Researcher: What are the two chains we start from?

Modeller: The target is a DUF861 domain-containing protein from Glutamicibacter, and the sequence shown may be one domain of it.

Target sequence: MTGFSSQPTSDELLELPITHHPINTAQRIEGQVPATTGFQQLSNLGEAEIGIWEMSPGAMQDIEADEYFAVLRGRGQLQILAEDGTVAQDFTLAAGTSLRLTAGMRTRWTVAETLRKIYFTL

Modeller: The binder is a nanobody, and both chains are numbered sequentially from their first residue.

Starting binder sequence: QVQLVESGGGLVQAGGSLRLSCAASGSIFANNLMGWYRQAPGKQRELVATIQTDGNTFYADSVKGRFTISRDNAKNTVYLQMNSLKPEDTAVYYCRHRNMSGLLGAPYWGQGTQVTVSS

This is the structural model for those sequences.
């Protein structure tokens, strides 16, 4: 069993190895390299979960939960899709990028350099 | 959809022990996060402990060393062993489940089970 500090250092946020898992087949994007992702909860604020998430180079689509995140390192793109599947918003992801995602948003993630974010979700 | 059934709550004297169980059913992904939250009267619901499918755990500072979370992945069931209980542990304990596939999935909650610790 491994536990993570509730008061992580900057080194822990940036460098702690995160075990990745393959994404579901339904999350794969045709013609794109499928990514892997991993998670580690670090702390909480009431019922809100605070943790780190990591995605390898590749692509993924999914439907979001309610979340706020800030990118710690890496590089990529995040697209928010309209109901008809067209791109409604397109964001460059790099260290310092922060965004609010609401439950039900359809997204497409494309990562060029392993992306790590700190997230806050209910 | 995920359904959660909690059990194991009750009345216990301070210093005693209880074990909570929560069975998840429905659309359960192989990789998921299960955990326990609690809400005491007049307070906001707070995290107690979580456990990922791979066994990684997180504990609130207030319960470290006294509570142990564990899981049986074959049964999609999570357990909370609560030892050295204190009156301040009195609360409704809620099980929570979140599928983890690519991104964090939506959370699902149980109905709650009452734990009452008498002094």
């Amino acid at each position: 069993m491994t536990g993570f500090s509730s008061q992580p250092t900057s080194d822990e946020l940036l460098e702690l190895p995160i075990t990745h898992h393959p994404i579901n087949t339904a999350q794969r994007i045709e013609g794109q390299v499928p990514a892997t992702t991993g998670f580690q909860q670090l702390s909480n604020l009431g019922e809100a979960e605070i943790g780190i998430w990591e995605m390898s180079p590749g692509a993924m689509q999914d439907i979001e939960a309610d979340e706020y995140f800030a990118v710690l390192r890496g590089r990529g793109q995040l697209q928010i899709l309209a109901e008809d599947g067209t791109v409604a918003q397109d964001f460059t992801l790099a260290a310092g990028t922060s965004l609010r995602l609401t439950a039900g948003m359809r997204t497409r993630w494309t990562v060029a350099e392993t992306l790590r974010k700190i997230y806050f979700t209910l | 959809q995920v359904q959660l059934v909690e059990s194991g709550g009750g009345l216990v004297q301070a210093g005693g022990s209880l074990r909570l169980s929560c069975a998840a059913s429905g659309s359960i992904f192989a990789n998921n996060l299960m955990g326990w939250y609690r809400q005491a009267p007049g307070k906001q619901r707070e995290l107690v402990a979580t456990i990922q499918t791979d066994g990684n755990t997180f504990y609130a500072d207030s319960v470290k060393g006294r509570f142990t979370i564990s899981r049986d992945n074959a049964k999609n069931t999570v357990y909370l062993q609560m030892n050295s209980l204190k009156p301040e542990d009195t609360a409704v304990y809620y099980c929570r489940h979140r599928n983890m596939s690519g991104l964090l999935g939506a959370p699902y909650w149980g109905q709650g089970t009452q734990v009452t610790v008498s002094s």

Researcher: Where does the nanobody sit, and how far can we trust what you tell me?

Modeller: Every structure and every binding outcome here is computed by a structure prediction model; no assay has tested any of it. In the starting model, CDR2 lies along a target strand: the binder's T50 and Q52 hydrogen-bond to Q41 and to the backbone of F39, while F58 packs over Q41, L42 and S43. In CDR3, R96 and R98 both form salt bridges with the target's E49, M100 packs on F39, and S101 hydrogen-bonds to Q27. CDR1 adds N31 against H21, and framework R45 pairs with E47. So the site mixes acidic, polar and a few greasy residues.

Researcher: Start with M100S, in CDR3. What does it do?

Modeller: The variant is predicted to bind better than the starting design, so it becomes the reference. The serine still touches the target's F39, as methionine did. The gains are nearby: the binder's R98 now packs on F39 and hydrogen-bonds to Y119, and the backbone of L103 hydrogen-bonds to D62. Perhaps the smaller side chain leaves R98 more room.

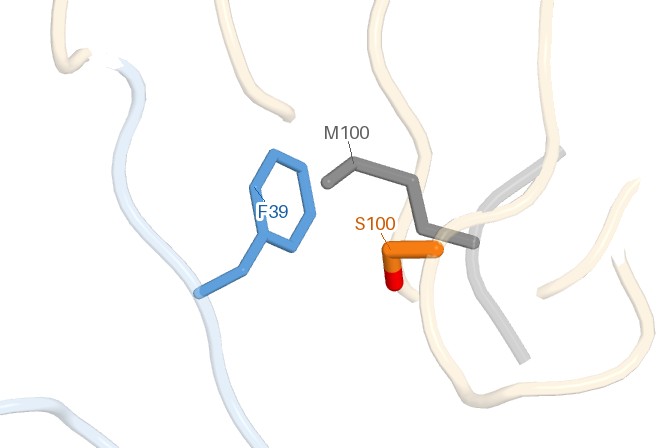
Close-up of M100S, with the old side chain in gray, the new one in orange and the target's F39 in blue. Throughout, dashed lines are the polar contacts of just the one model drawn; the description keeps to bonds found in a majority of the models.

Researcher: And F58L, in CDR2?

Modeller: Predicted affinity stays about level, so the reference is unchanged. Phenylalanine packs on the target's F4, Q41, L42, S43 and N44; leucine keeps only Q41 and S43. Leucine is smaller but still nonpolar, which may be why the narrower contact costs so little.

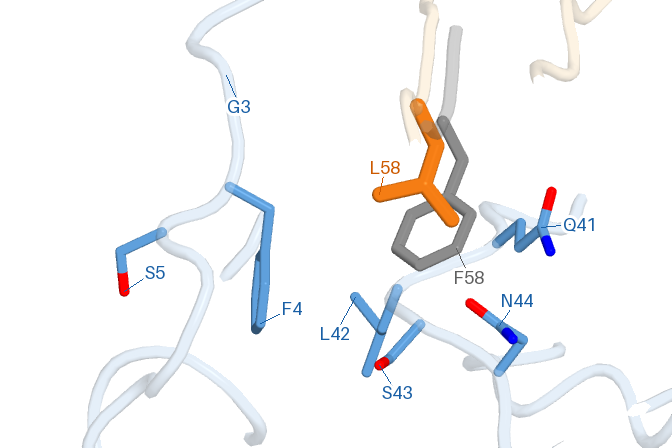
Close-up of F58L, with target residues G3, F4, S5, Q41, L42, S43 and N44.

Researcher: What about N31K, in CDR1?

Modeller: This swap is disfavored by the calculation, and the reference stays. Asparagine packs on the target's H21, and so does lysine. The contacts don't explain the drop.

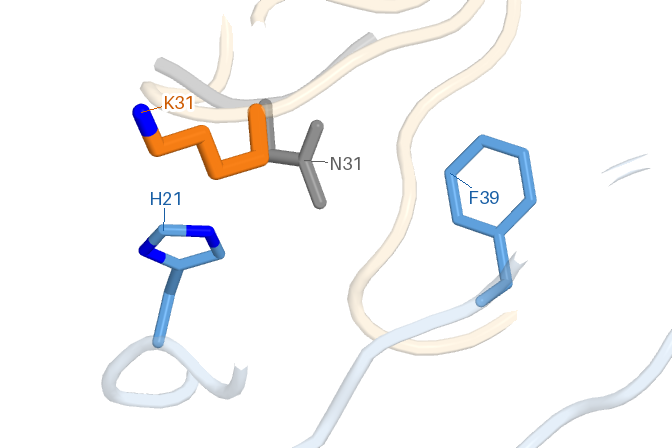
Close-up of N31K, with target residues H21 and F39.

Researcher: R98K keeps a positive charge in CDR3. Is that enough?

Modeller: No, predicted affinity decreases, and the reference is kept. Lysine holds the salt bridge with the target's E49, but arginine's packing on F39 and its hydrogen bond to Y119 are gone. Charge alone probably doesn't replace arginine's larger, more versatile side chain, even though the binder's F29, N31 and R45 pick up contacts elsewhere.

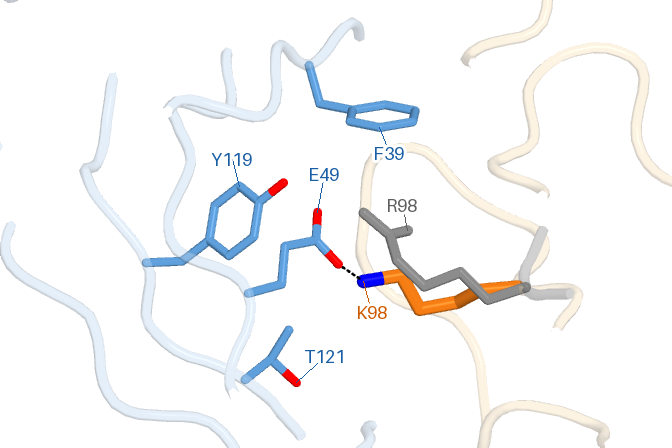
Close-up of R98K, with target residues F39, E49, Y119 and T121.

Researcher: Now a pair, F58Q/P107W, one swap in CDR2 and one in CDR3.

Modeller: The variant is less likely to bind, by the model, so the reference stands. Q58 packs only on the target's Q41 and hydrogen-bonds to the backbone of L42, where phenylalanine covered five residues. W107 does pack on L122, which proline hardly reached. Meanwhile, the binder's R96 loses its salt bridge with E49, and L103 loses its backbone hydrogen bond to D62. With two swaps made together, neither can be blamed on this evidence.

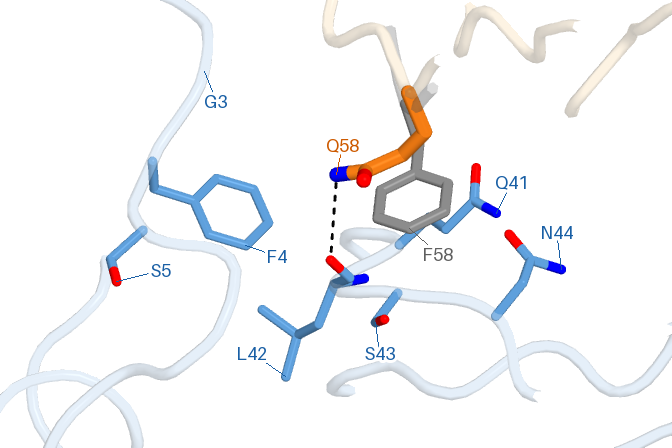
Close-up of F58Q from the F58Q/P107W variant, with target residues G3, F4, S5, Q41, L42, S43 and N44.

Researcher: Another pair: Q52N in CDR2 with S101T in CDR3.

Modeller: Predicted affinity rises, and this variant becomes the reference, carrying M100S, Q52N and S101T. N52 keeps what glutamine had, packing on the target's F39 and hydrogen-bonding to its backbone. Residue 101 makes only marginal contact before and after, near Q27 and then near D62. What appears is elsewhere: the binder's D54 packs on T19 and hydrogen-bonds to H21, and N31 packs on F39. The shorter N52 may let CDR2 settle differently, but the pair can't be separated.

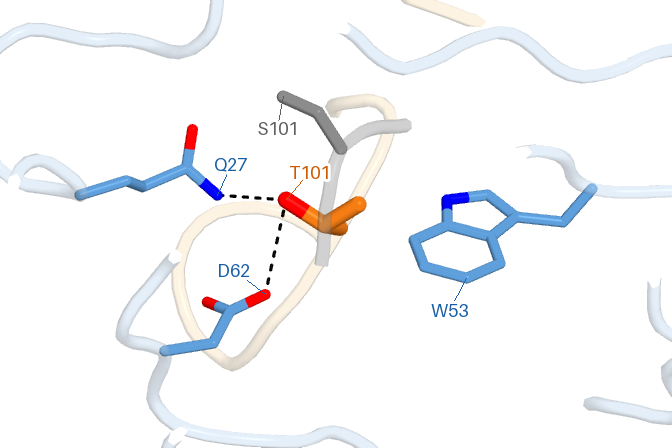
Close-up of S101T, the old binder laid onto the new pose, with target residues Q27, W53 and D62.

Researcher: Try F58Q by itself, then, against the new reference.

Modeller: It is predicted to bind much worse, so the reference holds. Phenylalanine packs on the target's Q41, L42, S43 and N44. With glutamine the whole modelled pose shifts, Q58 ends up against H21, and the binder's T50 loses its hydrogen bond to Q41. A polar, uncharged side chain probably can't supply the nonpolar cover that anchors this edge.

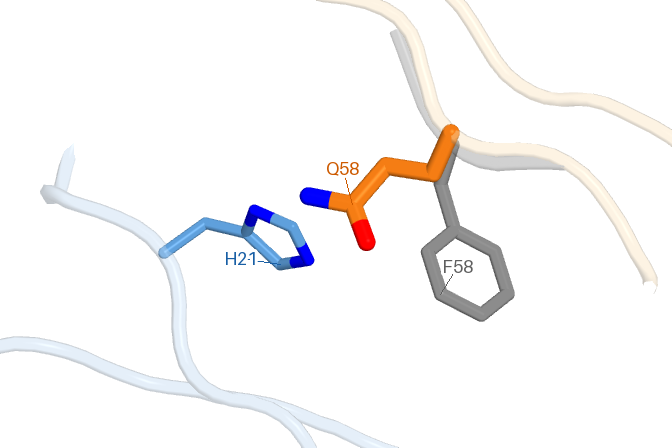
Close-up of F58Q, the old binder laid onto the new pose, with target residue H21.

Researcher: How does S100D fare, with a negative charge in CDR3?

Modeller: The calculation neither favors nor disfavors it clearly, and the reference remains. Both serine and aspartate pack on the target's F39. The added charge gains no new partner in the model, which fits the flat result.

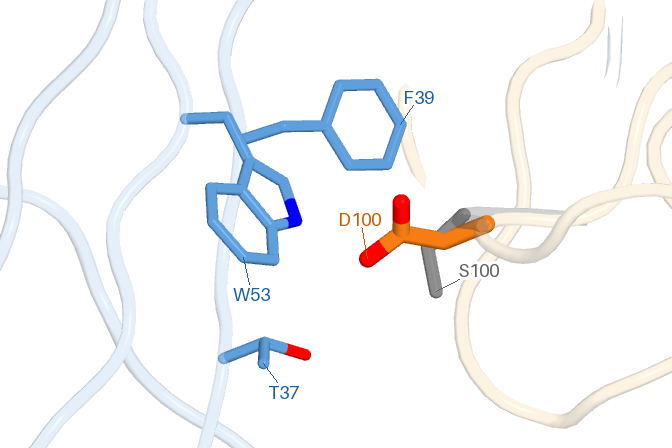
Close-up of S100D, with target residues T37, F39 and W53.

Researcher: G102K puts a long side chain into CDR3 where there was none. What happens?

Modeller: The swap is favored by the calculation, and it joins the reference. Glycine offered only a backbone hydrogen bond to the target's D62; lysine packs on I63 and A65 instead. Nearby, the binder's F29 reaches I23, T101 packs on Q27 and L103 packs on A26. There are losses too, including R96's salt bridge with E49. The likeliest gain is the lysine's long carbon chain covering a surface that glycine left bare.

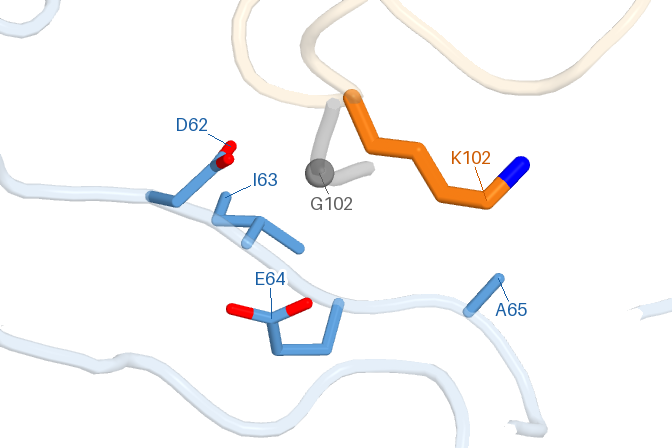
Close-up of G102K, with target residues D62, I63, E64 and A65.

Researcher: What of N56D, in CDR2?

Modeller: Predicted affinity barely moves, and the reference is kept. Asparagine and aspartate are close in size, and each packs on the target's Q40. That similarity probably accounts for the tie.

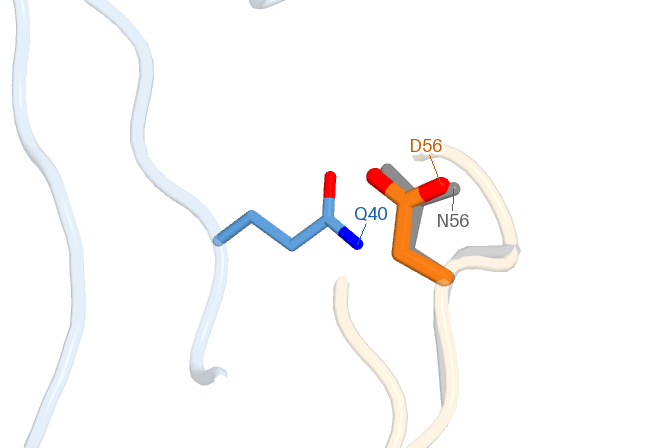
Close-up of N56D, with target residue Q40.

Researcher: L33V takes a little bulk out of CDR1. Does the site notice?

Modeller: Very much: the variant is far less likely to bind, by the model, and the reference stays. Valine still packs on the target's F39, as leucine does, but the binder's N52 loses both its packing on F39 and its hydrogen bond to that residue's backbone. F29 also drops off I23. The smaller side chain may support its neighbors less well.

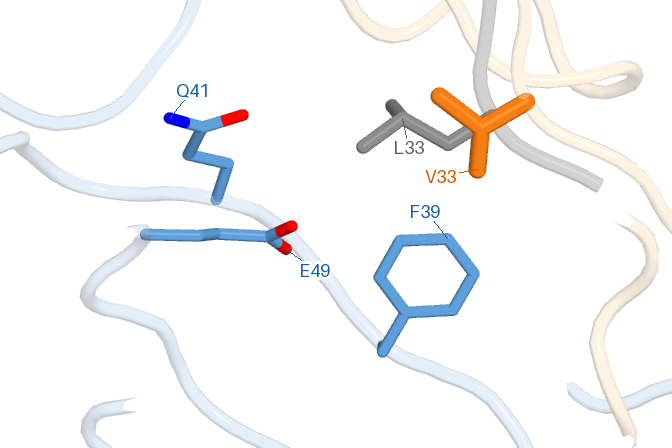
Close-up of L33V, with target residues F39, Q41 and E49.

Researcher: Back to position 98, now with R98S.

Modeller: Predicted affinity falls sharply, so the reference is unchanged. Arginine packs on the target's F39 and bridges to E49; serine makes no steady contact with the target at all. The binder's T101 also loses its hydrogen bond to D62, and K102 its packing on I63. Serine is short and uncharged, so it can replace neither the reach nor the salt bridge.

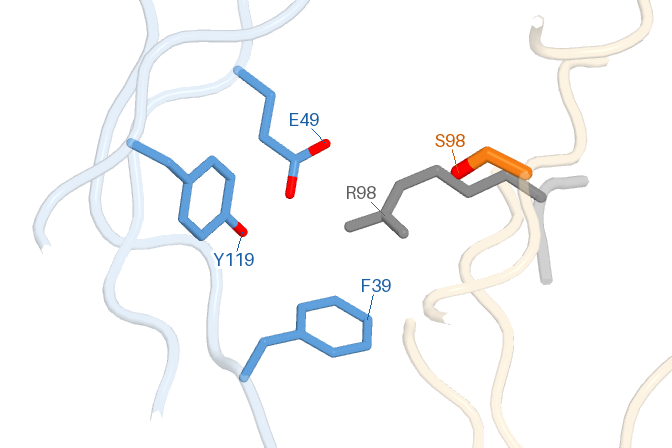
Close-up of R98S, with target residues F39, E49 and Y119.

Researcher: And F58I, a branched nonpolar side chain in CDR2?

Modeller: It comes out about even with the reference, which stays in place. Isoleucine packs on the target's Q41 and L42 but gives up phenylalanine's contacts with S43 and N44. Elsewhere, the binder's N31 packs on F39 and L47 on N44. Staying nonpolar seems to preserve most of what this position offers.

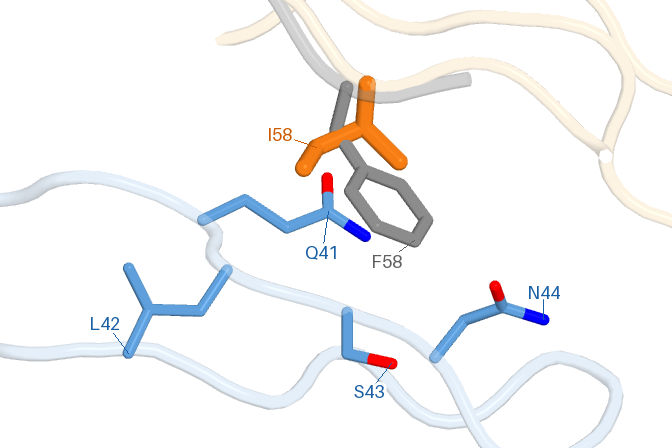
Close-up of F58I, with target residues Q41, L42, S43 and N44.

Researcher: What does N32K do, in CDR1?

Modeller: It is strongly disfavored by the calculation, and the reference is retained. Residue 32 only grazes the target's F39, with either side chain. The visible damage is to its neighbors: the binder's F29 loses I23 and N24, and N52 no longer packs on F39. Why a lysine here should cause that, the contacts don't say.

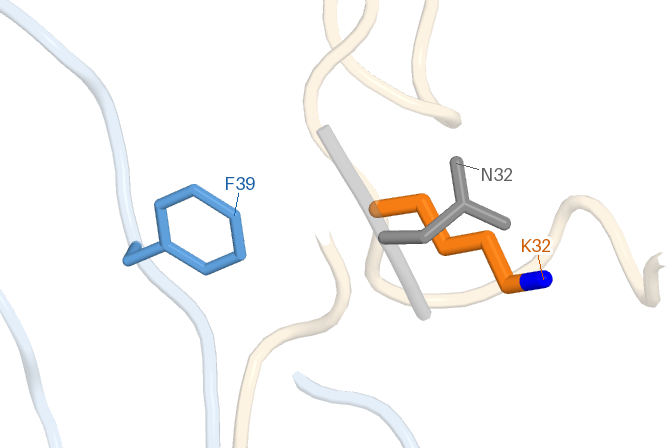
Close-up of N32K, with target residue F39.

Researcher: Take F29D/K102I together, in CDR1 and CDR3.

Modeller: The variant is predicted to bind about as well as the reference, which doesn't change. D29 trades phenylalanine's packing on the target's I23 and N24 for a hydrogen bond to N24. I102 packs on I63 and A65 as lysine does, and adds E64. One swap could be masking the other, though nonpolar contact at 102 evidently survives without the charge.

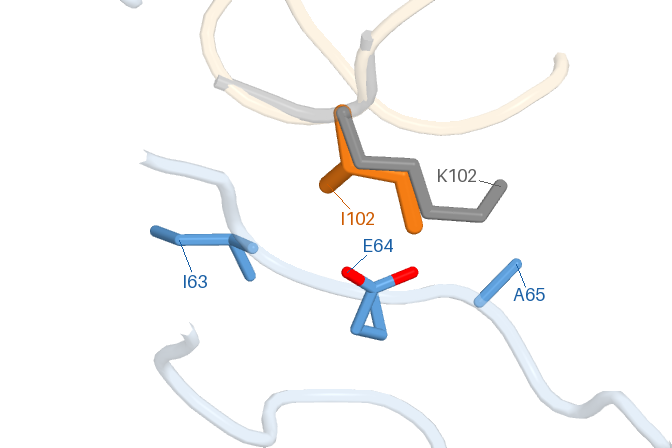
Close-up of K102I from the F29D/K102I variant, with target residues I63, E64 and A65.

Researcher: F29Y keeps the ring and adds a hydroxyl. Any effect?

Modeller: Essentially none in predicted affinity, and the reference stands. Tyrosine still packs on the target's N24 and hydrogen-bonds to the backbones of P22 and N24, but phenylalanine's packing on I23 is gone. The polar gain and the nonpolar loss may roughly cancel.

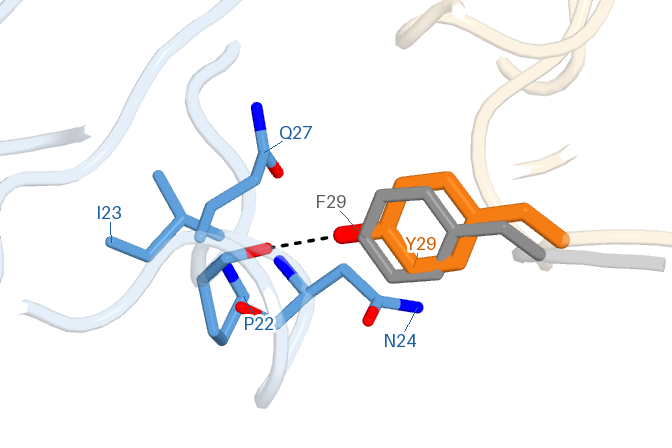
Close-up of F29Y, with target residues P22, I23, N24 and Q27.

Researcher: What about N56P/F58M, both in CDR2?

Modeller: Predicted affinity decreases, and the reference is kept. P56 still packs on the target's Q40. M58 keeps Q41, S43 and N44 but loses L42, and the binder's N52 stops packing on F39. The model can't say which swap is responsible.

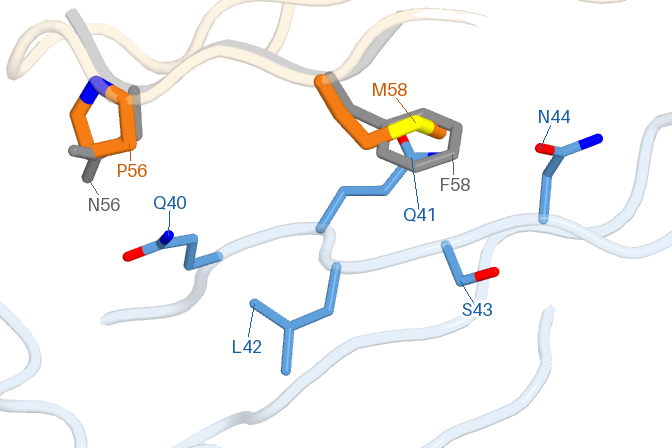
Close-up of N56P/F58M, with target residues Q40, Q41, L42, S43 and N44.

Researcher: And F58H?

Modeller: Its predicted affinity matches the reference, which stays as it is. Histidine packs on the target's Q41, S43 and N44 and adds a hydrogen bond to N44, while losing phenylalanine's contact with L42. It is more polar but still aromatic, which may be why it holds up.

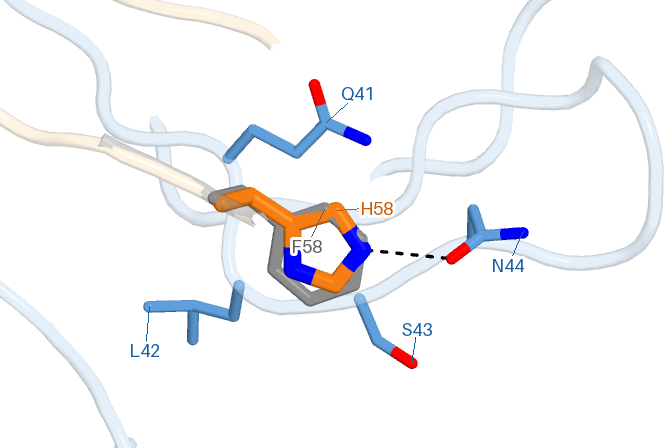
Close-up of F58H, with target residues Q41, L42, S43 and N44.

Researcher: So which design stands at the end?

Modeller: The reference carrying M100S, Q52N, S101T and G102K. It is predicted to bind much better than the starting design, and the model is confident of its interface, though whether it really binds is unknown.

Final binder sequence: QVQLVESGGGLVQAGGSLRLSCAASGSIFANNLMGWYRQAPGKQRELVATINTDGNTFYADSVKGRFTISRDNAKNTVYLQMNSLKPEDTAVYYCRHRNSTKLLGAPYWGQGTQVTVSS

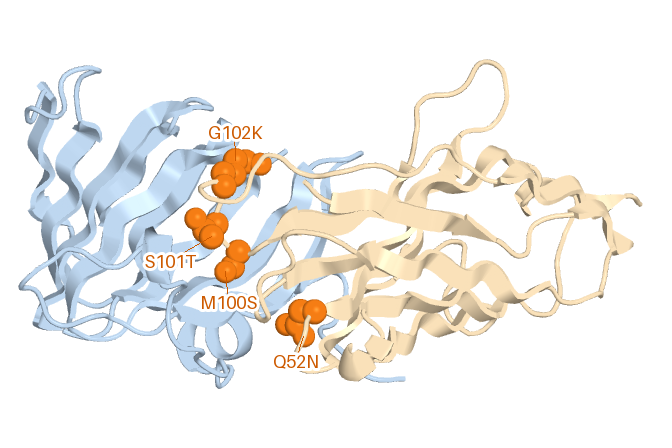
The whole final complex, target in pale blue and binder in pale orange, with the side chains that differ from the start as orange spheres.

Researcher: What does this target want from a binder?

Modeller: The predictions favor a long, positively charged arginine at 98, to meet E49 and cover F39; lysine is worse there and serine much worse. Position 58 wants nonpolar or aromatic cover over the strand from Q41 to N44: phenylalanine, leucine, isoleucine and histidine come out level, glutamine does badly, and methionine is unresolved because it came with N56P. Leucine at 33 should stay, since even valine costs a lot.

At 102, a side chain that can lie along I63 and A65 is favored over glycine; lysine does this, and isoleucine seems to, though it was tried only alongside F29D. At 100, serine beats methionine, and aspartate equals serine. Asparagine at 52 and threonine at 101 are favored only as a pair.

Some positions are forgiving: 29 accepts phenylalanine or tyrosine, and 56 accepts asparagine or aspartate. What to avoid is lysine at 31 or 32, a polar glutamine at 58, and any trimming of R98. T50 with Q41 and R45 with E47 also belong to the modelled interface, but no swap tests them.